# Substitutions in a nanobody designed against TsaE

The target was the tRNA threonylcarbamoyladenosine biosynthesis protein TsaE from Clostridia.

Target sequence: MSEVTRFMTHGQEETIALASAVAQMLAPGDTVLLHGDLGAGKSVFARGLGRGLGVTGAMPSPTFVLLIPHEGRVPFYHYDLYRISDPDEFEQAGLDEFIGGDGVAAVEWPEMADLDVEPALTVTIERTDDDDAARVISIVNAGVKGYNPEALSRWRTEA

Starting nanobody, numbered sequentially along the chain: QVQLAESGGGLVQAGGSLRLSCAASGRTSSIFNMGWFRQAPGKERDFVAGIRLSSGNTYYADSVKGRFTITRDNYKNTLYLQMDSLKPEDTAVYYCKGTLKLGSRWKIVQVWGQGTLVTVSS

Backbone model:
């Protein structure tokens, strides 16, 4: 259950493809928590999730509005909590309303709200030293029933 | 800790109605979302309907819109699902789910009831 699965992507399109495959495994009530340094690819991964859920419109960054809802095969709630300085701000803005409900949430910078959610996939995206286009993507599953890393084998790595 | 207990399932003919109940007990003030899911034999658990307790906003899967109604009785801490115009495809075990906010940090967890069987015969 708490085992880490690791993947490697080369460029944004591969990251989008991996995220799209992960999205096929998600159901209403599931959350994806996205960690990584600024510029690591969290927003690229989130766009991949949206595409995998059937979102067809623009997916602008929610950094300033904190949350942008989208329509896919289920609602897709894209959060970016980068600018939150106080975990209470998350509740005061009513942002908790969409977690664990009728759709899927993807949360960039969840640590800014001290956010700890189940069921969730925790996705950590890291750069590599030797290839600026490469990303190591680590996924920890906490109770997402549909998560099947065998279906992601073409990106699997031991790194 | 929160416990959820469903009741009201049973056998009904197509076109009929049932009302499911979900009684919440324990530290119910920590619940901020509630909803209904269902699982047909051999299938994954599917979302049916939900309610955001703070706003009262309700949400429905497309397959049940216009036929099912979710409501809540705050005094009894009970969630209801009124199911009208039932179809054989609605046959499933129905589960109540609560989403909880725990502690001073944003720890969000989910709790499930035991399930109640609804069988819709043709």
């Amino acid at each position: 259950m708490s085992e880490v699965t690791r993947f490697m992507t080369h460029g944004q399109e591969e990251t989008i493809a991996l995220a799209s495959a992960v999205a096929q495994m998600l159901a209403p009530g599931d959350t994806v928590l996205l960690h990584g340094d600024l510029g690591a690819g969290k927003s690229v991964f989130a766009r991949g999730l949206g595409r995998g859920l059937g979102v067809t419109g623009a997916m602008p960054s929610p950094t300033f509005v904190l949350l942008i809802p989208h329509e896919g095969r289920v609602p897709f709630y894209h959060y970016d909590l980068y600018r939150i300085s106080d975990p209470d701000e998350f509740e005061q803005a009513g942002l908790d309303e969409f977690i664990g409900g009728d759709g899927v949430a993807a949360v960039e910078w969840p640590e800014m709200a001290d956010l700890d959610v189940e069921p969730a996939l925790t996705v950590t995206i890291e750069r590599t030293d030797d290839d600026d286009a490469a990303r190591v993507i680590s996924i920890v599953n906490a109770g997402v029933k549909g998560y099947n890393p065998e279906a992601l084998s073409r990106w699997r790595t031991e790194a | 800790q929160v416990q959820l207990a469903e009741s009201g399932g049973g056998l009904v003919q197509a076109g009929g109605s049932l009302r499911l109940s979900c009684a919440a007990s324990g530290r119910t003030s920590s619940i901020f979302n509630m909803g209904w899911f269902r699982q047909a034999p051999g299938k994954e658990r599917d979302f049916v309907a939900g309610i955001r307790l703070s706003s009262g906003n309700t949400y429905y899967a497309d397959s049940v819109k216009g036929r099912f109604t979710i409501t809540r009785d705050n005094y009894k801490n009970t969630l209801y699902l009124q199911m009208d115009s039932l179809k054989p495809e609605d046959t499933a075990v129905y589960y109540c789910k609560g989403t909880l906010k725990l502690g001073s940090r944003w720890k969000i967890v989910q709790v499930w009831g035991q399930g109640t069987l609804v069988t819709v015969s043709s």

All structures and outcomes here came from computational prediction, and none was measured in an experiment.

Trial 1. Arg52Tyr changed CDR2 of the starting nanobody, which had no reliably modelled position on the target and so no contacts to assign. Carrying this substitution, the predicted complex appeared far more stable, and the variant became the running best. Tyr52 hydrogen-bonded to target Asp96 and packed against Asp96 and Glu97. A rigid ring with a hydroxyl probably suited this acidic patch by supplying both a packing surface and a hydrogen-bond donor.

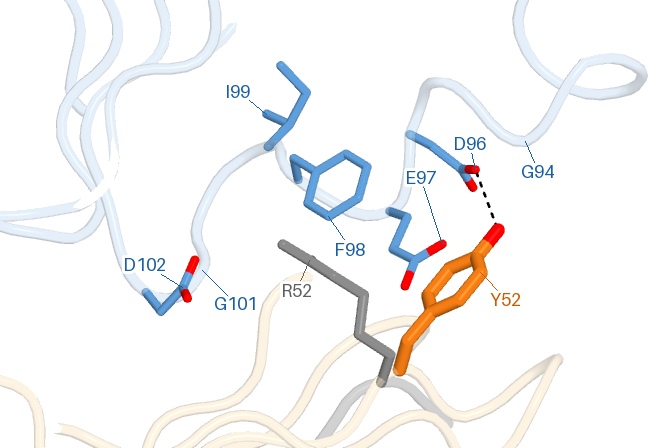
Arg52Tyr near target Asp96, Glu97 and Phe98, with the old side chain in gray, the new one in orange and target residues in blue. These views use one predicted model apiece and draw its polar contacts as dashes; some don't hold up in repeat predictions, and the text doesn't count them.

Trial 2. Lys101Trp replaced a CDR3 lysine that formed a salt bridge with target Glu91. The binder bearing it was predicted to underperform the running best by a wide margin, and Lys101 stayed. No dependable binding arrangement emerged, which suggested that this design relied on the charge pairing with Glu91.

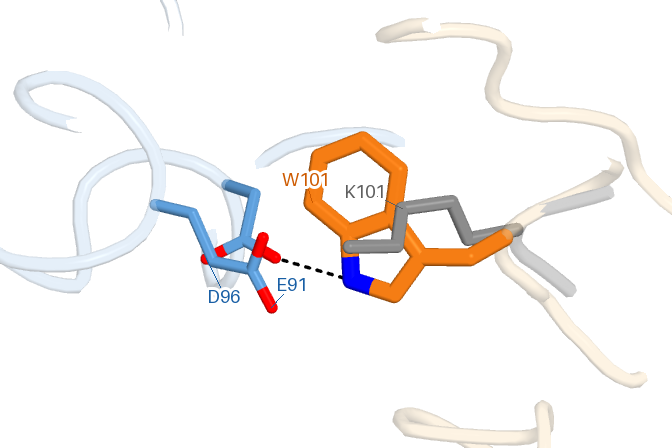
Lys101Trp with target Glu91 and Asp96.

Trial 3. Asn57Gly removed a CDR2 side chain that hydrogen-bonded to target Glu97. The variant was predicted to bind far less strongly than the running best and was dropped. It could not be placed on the target with confidence. Glycine has no amide side chain to offer the carboxylate, and it may also have loosened the loop.

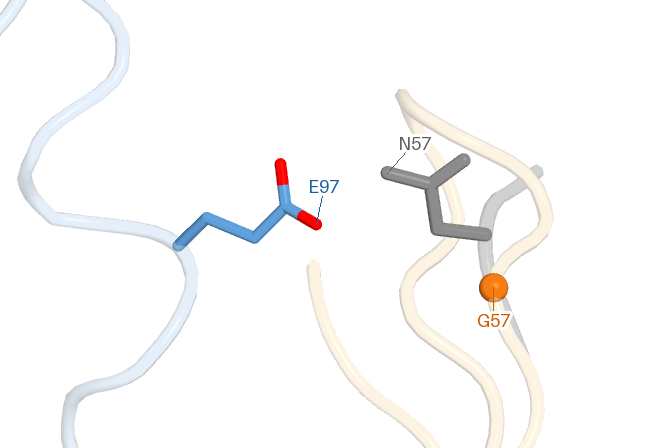
Asn57Gly beside target Glu97.

Trial 4. Lys97Pro altered the base of CDR3, where the lysine hydrogen-bonded to the backbone of target Gly100. The result was likely a much poorer binder than the running best, according to the prediction, and was set aside. Its position on the target was uncertain. Proline cannot donate that hydrogen bond, and its ring may have distorted the strand leading into the loop.

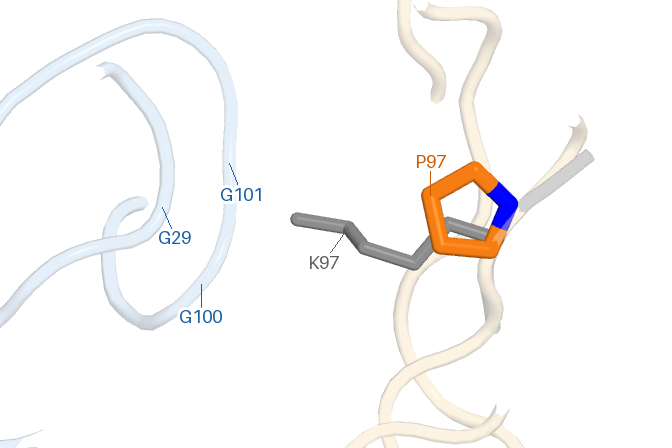
Lys97Pro laid onto the earlier design's pose, near target Gly29, Gly100 and Gly101.

Trial 5. Asn33Gly took away a CDR1 side chain that hydrogen-bonded to the backbone of target Glu97 and Ile99. When it was introduced into the running best, predicted binding declined sharply, so Asn33 was retained. The variant had no well-defined binding mode, plausibly because the asparagine's amide had helped locate the binder along this stretch of target backbone.

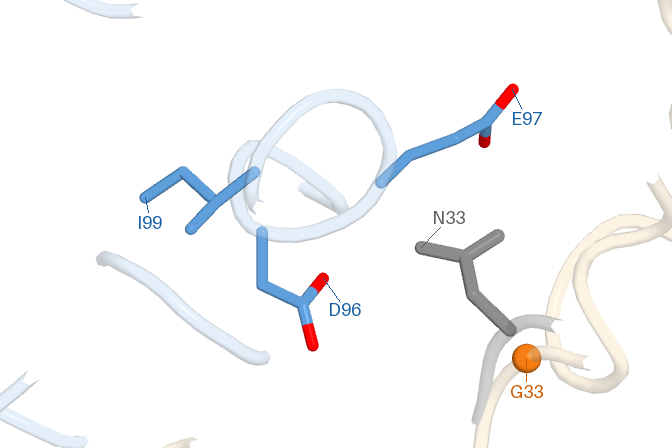
Asn33Gly with target Asp96, Glu97 and Ile99.

Trial 6. Thr99Tyr enlarged a CDR3 residue that hydrogen-bonded to the backbone of target Gly100. With the tyrosine, the modelled complex appeared far less stable than that of the running best, and the substitution was discarded. No trustworthy placement was found. Both residues carry a hydroxyl, but tyrosine holds it much farther out, on a ring that probably had too little room.

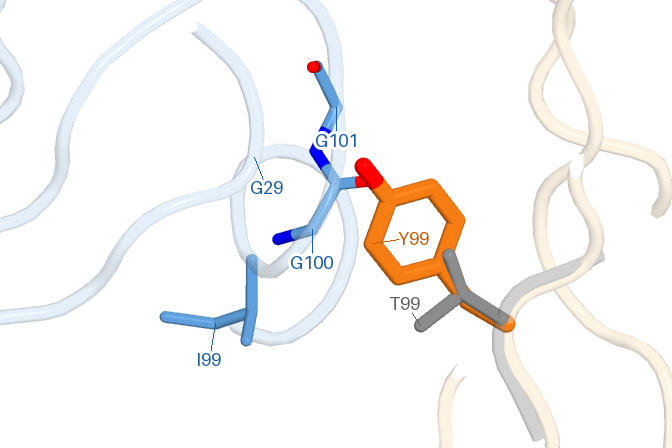
Thr99Tyr laid onto the earlier design's pose, near target Ile99, Gly100 and Gly101.

Trial 7. Ser54Arg changed a CDR2 serine that made no consistent contact with the target. The binder bearing it outperformed the running best in the prediction and took its place, with Tyr52 carried forward. Arg54 packed against target Glu91 and Asp96 and formed salt bridges with both. The long, positively charged side chain apparently reached carboxylates that serine could not, without giving up an established contact at this position.

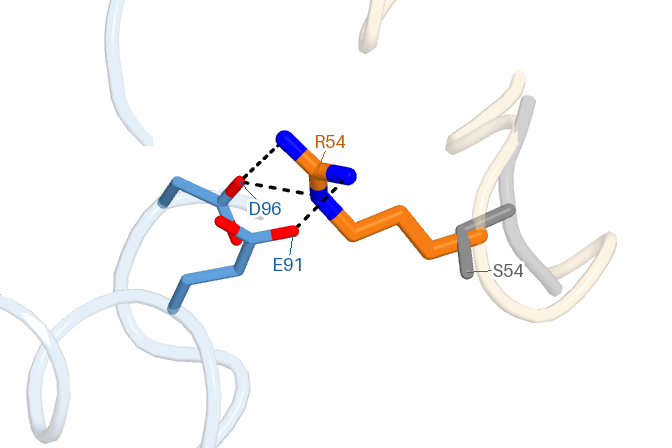
Ser54Arg with target Glu91 and Asp96.

Trial 8. Gln110Arg replaced a CDR3 glutamine that hydrogen-bonded to the backbone of target Gly29 and packed against Pro119. Predicted binding was far weaker than for the running best, and Gln110 was kept. The variant lacked a credible docked position. Although target Glu118 lay nearby, this site seemed to need the fit of a shorter, neutral amide more than an added charge.

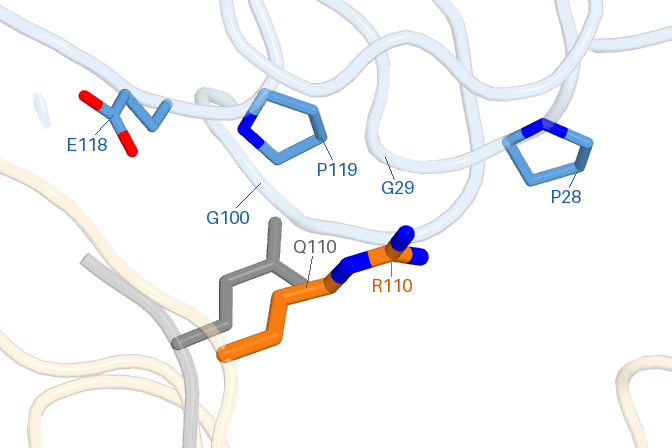
Gln110Arg near target Gly29, Glu118 and Pro119.

Trial 9. Tyr52Arg restored the original residue, now alongside Arg54, removing the tyrosine that hydrogen-bonded to target Asp96 and packed against Asp96 and Glu97. This was predicted to give a much poorer binder than the running best and was not adopted. Arg52 hydrogen-bonded to target Tyr77, packed against Glu97 and Phe98, and formed a salt bridge with Asp102, while binder Ser55 gained a hydrogen bond to Glu97. However, binder Phe47 stopped packing against target Gly101, Arg54 stopped packing against Asp96, and Asn57 lost its bond to Glu97. The new salt bridge evidently did not repay the disturbance around it.

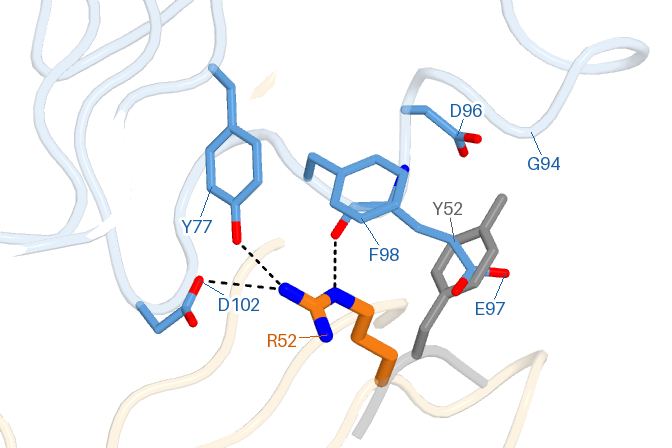
Tyr52Arg among target Tyr77, Asp96, Glu97, Phe98 and Asp102.

Trial 10. Tyr59Glu changed a CDR2 tyrosine that only grazed target Glu97 and Asp102. Once it was introduced, computed binding fell steeply, and the running best stood. Glu59 lay against Asp102, bringing like charges together. Binder Arg54 gained a hydrogen bond to the backbone of target Glu91 but lost its packing against Asp96, and binder Phe47 lost its packing against Gly101. Charge repulsion was the likeliest cause, even at a position that had made so little contact.

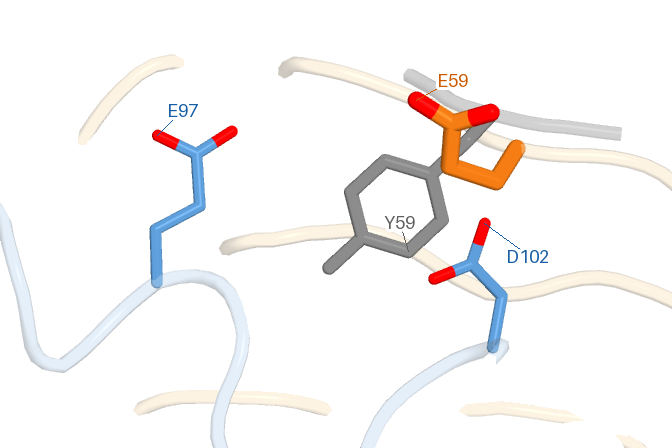
Tyr59Glu with target Glu97 and Asp102.

Trial 11. Tyr52Ile put a branched aliphatic side chain in place of the ring that packed against target Asp96 and Glu97 and hydrogen-bonded to Asp96. The complex carrying it was predicted to be far less stable than that of the running best, so Tyr52 remained. No reliable binding geometry resulted. Hydrophobic bulk without a flat face or a donor was apparently a poor match for these carboxylates.

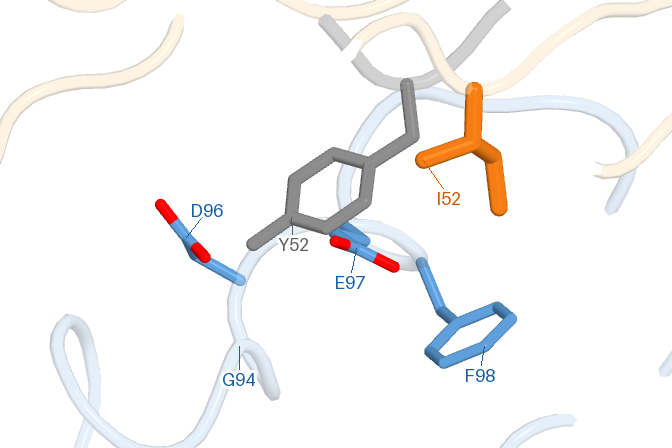
Tyr52Ile near target Asp96, Glu97 and Phe98.

Trial 12. Asn33Leu exchanged the CDR1 amide, which hydrogen-bonded to the backbone of target Glu97 and Ile99, for a nonpolar group of similar size. This binder greatly underperformed the running best in the prediction and was not kept. Its placement, too, was unresolved. Together with the glycine result, this suggested that position 33 needed hydrogen bonding and that filling the space was insufficient.

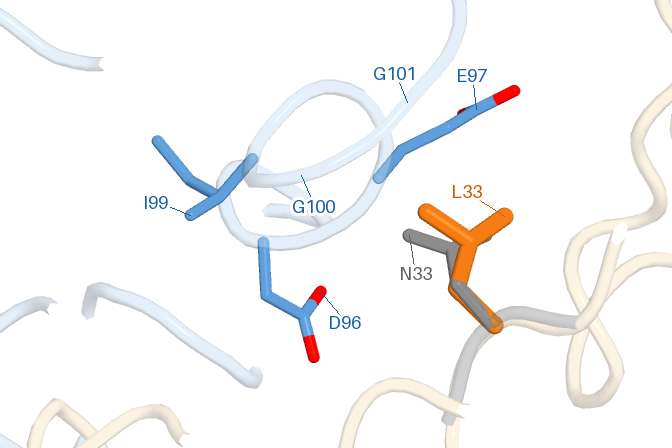
Asn33Leu laid onto the earlier design's pose, near target Glu97, Ile99 and Gly100.

Trial 13. Ile108Val shortened a CDR3 residue that packed against target Ile99 and Val117 and made backbone-to-backbone hydrogen bonds with Asp116 and Glu118. The variant was predicted to bind about as strongly as the running best, which kept Ile108. Val108 lost the Ile99 contact but preserved the packing against Val117 and the backbone bonds. Pairing with the target's strand, which a β-branched residue suits, probably mattered more than the extra carbon.

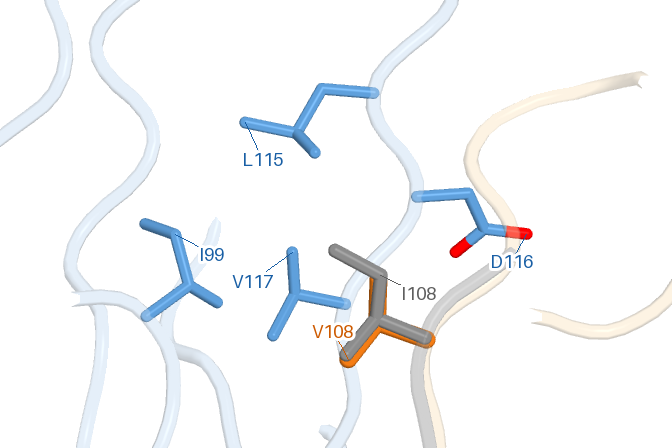
Ile108Val with target Ile99, Leu115, Asp116 and Val117.

Trial 14. Phe32His replaced a CDR1 ring that packed against target Asp96. The prediction marked it as likely a far poorer binder than the running best, and Phe32 stayed. His32 hydrogen-bonded to Asp96, but binder Tyr52 lost both its hydrogen bond and its packing there, and binder Phe47 lost its packing against target Gly101. The histidine may have competed with Tyr52 for the same carboxylate.

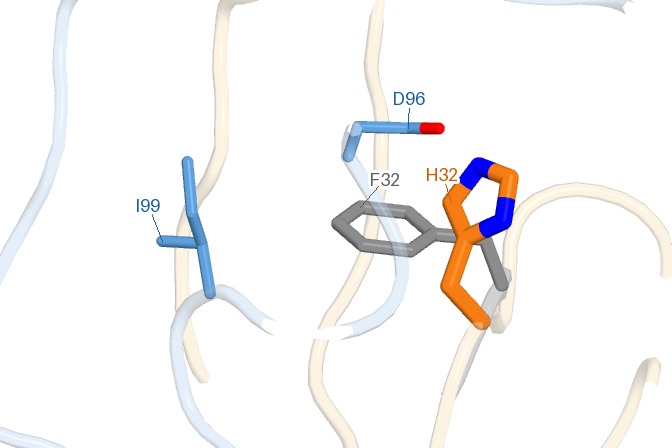
Phe32His with target Asp96 and Ile99.

Trial 15. Lys101Trp was tried again, now with Arg54 present and with the lysine making only marginal contact with target Glu91. When it was introduced, predicted binding improved, and the variant became the running best. Trp101 packed against target Phe90, Glu91, Asp96 and Leu115 and hydrogen-bonded to Asp96. Binder Trp106 lost its packing and backbone hydrogen bond at target Pro87 but gained packing against Asp114. Binder Lys107 gained packing against Asp116, while Arg54 stopped packing against Asp96. Only Ser54Arg separated this background from that of trial 2. Arg54 had probably taken over the charge pairing with Glu91, freeing position 101 for an indole that could reach hydrophobic residues and still donate a hydrogen bond.

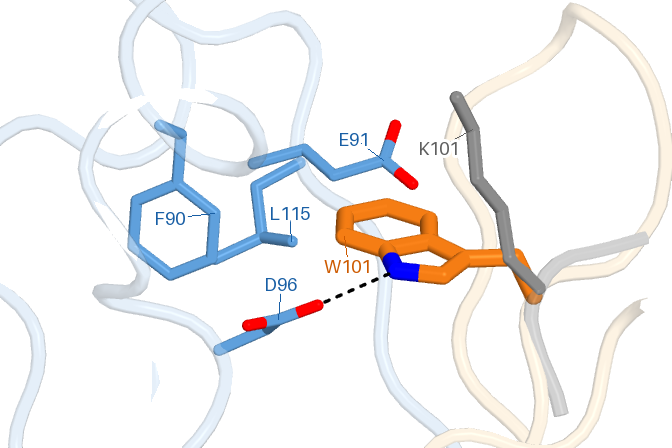
Lys101Trp with target Phe90, Glu91, Asp96 and Leu115.

Trial 16. Tyr52Asn placed a small amide where the tyrosine hydrogen-bonded to target Asp96 and packed against Asp96 and Glu97. With this substitution, the modelled complex appeared less stable than that of the running best, and it was passed over. Asn52 kept only the packing against Glu97, and binder Arg54 stopped packing against target Glu91. Asparagine was presumably too short to reach Asp96, so polarity alone could not replace the tyrosine.

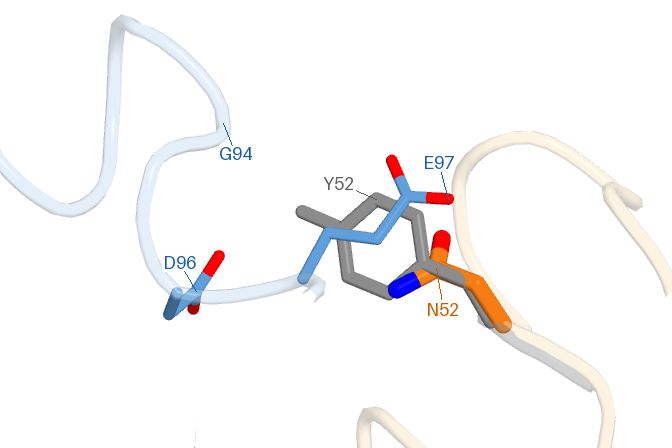
Tyr52Asn near target Gly94, Asp96 and Glu97.

Trial 17. Arg54His replaced the arginine that packed against target Glu91 and formed salt bridges with Glu91 and Asp96. The binder bearing it was predicted to underperform the running best, which retained Arg54. His54 merely brushed Asp96. Binder Trp106 regained packing against target Pro87, while framework Phe37 lost its packing against target Pro28. Shorter and mostly uncharged, histidine probably could not sustain the salt bridges.

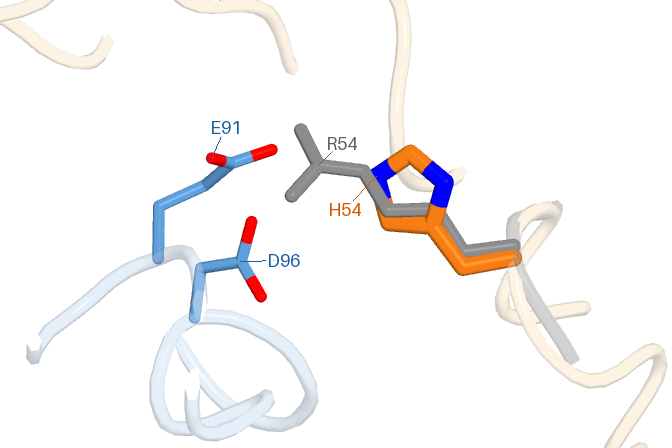
Arg54His with target Glu91 and Asp96.

The best design overall came from trial 15 and combined Arg52Tyr, Ser54Arg and Lys101Trp. It had a confidently modelled interface and was predicted to bind far better than the starting nanobody.

Final sequence: QVQLAESGGGLVQAGGSLRLSCAASGRTSSIFNMGWFRQAPGKERDFVAGIYLRSGNTYYADSVKGRFTITRDNYKNTLYLQMDSLKPEDTAVYYCKGTLWLGSRWKIVQVWGQGTLVTVSS

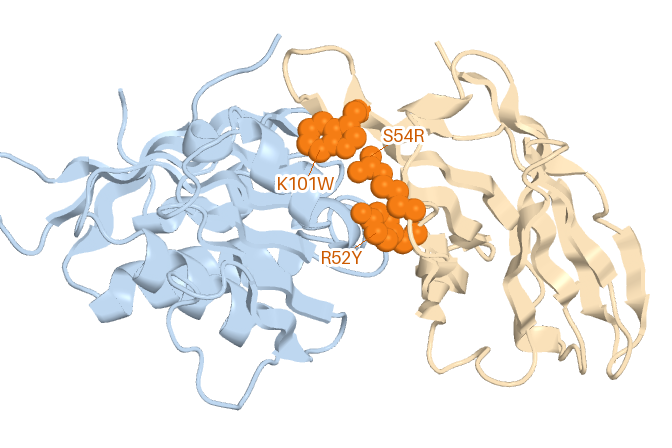
The whole final complex, with the target in pale blue, the binder in pale orange and the side chains that differ from the start as orange spheres.

The predictions favored a binder that met the target's acidic helical patch at Glu91, Asp96 and Glu97 with aromatic rings, hydrogen-bond donors and a well-placed positive charge. On the binder, that meant tyrosine at 52, arginine at 54 and phenylalanine at 32. Tryptophan at 101 extended the packing to target Phe90 and Leu115, but was favored only once Arg54 was present.

Around that patch, the predictions favored keeping the binder's polar contacts: Asn57 with target Glu97, Asn33 with the Glu97 backbone, Lys97 and Thr99 with the Gly100 backbone, and Gln110 with the Gly29 backbone. Binder Trp106 and Ile108 paired with the target strand from Asp116 to Glu118, and either isoleucine or valine served at 108. Framework Phe37 and Phe47 packed against target Pro28, though neither was varied.

The predictions disfavored a negative charge near target Asp102, a polar ring at binder position 32, and removing or enlarging the side chains that bonded to the target's backbone. Despite the acidic surface, arginine was disfavored at binder positions 52 and 110. Added positive charge helped only at 54, where it reached carboxylates from a previously idle position.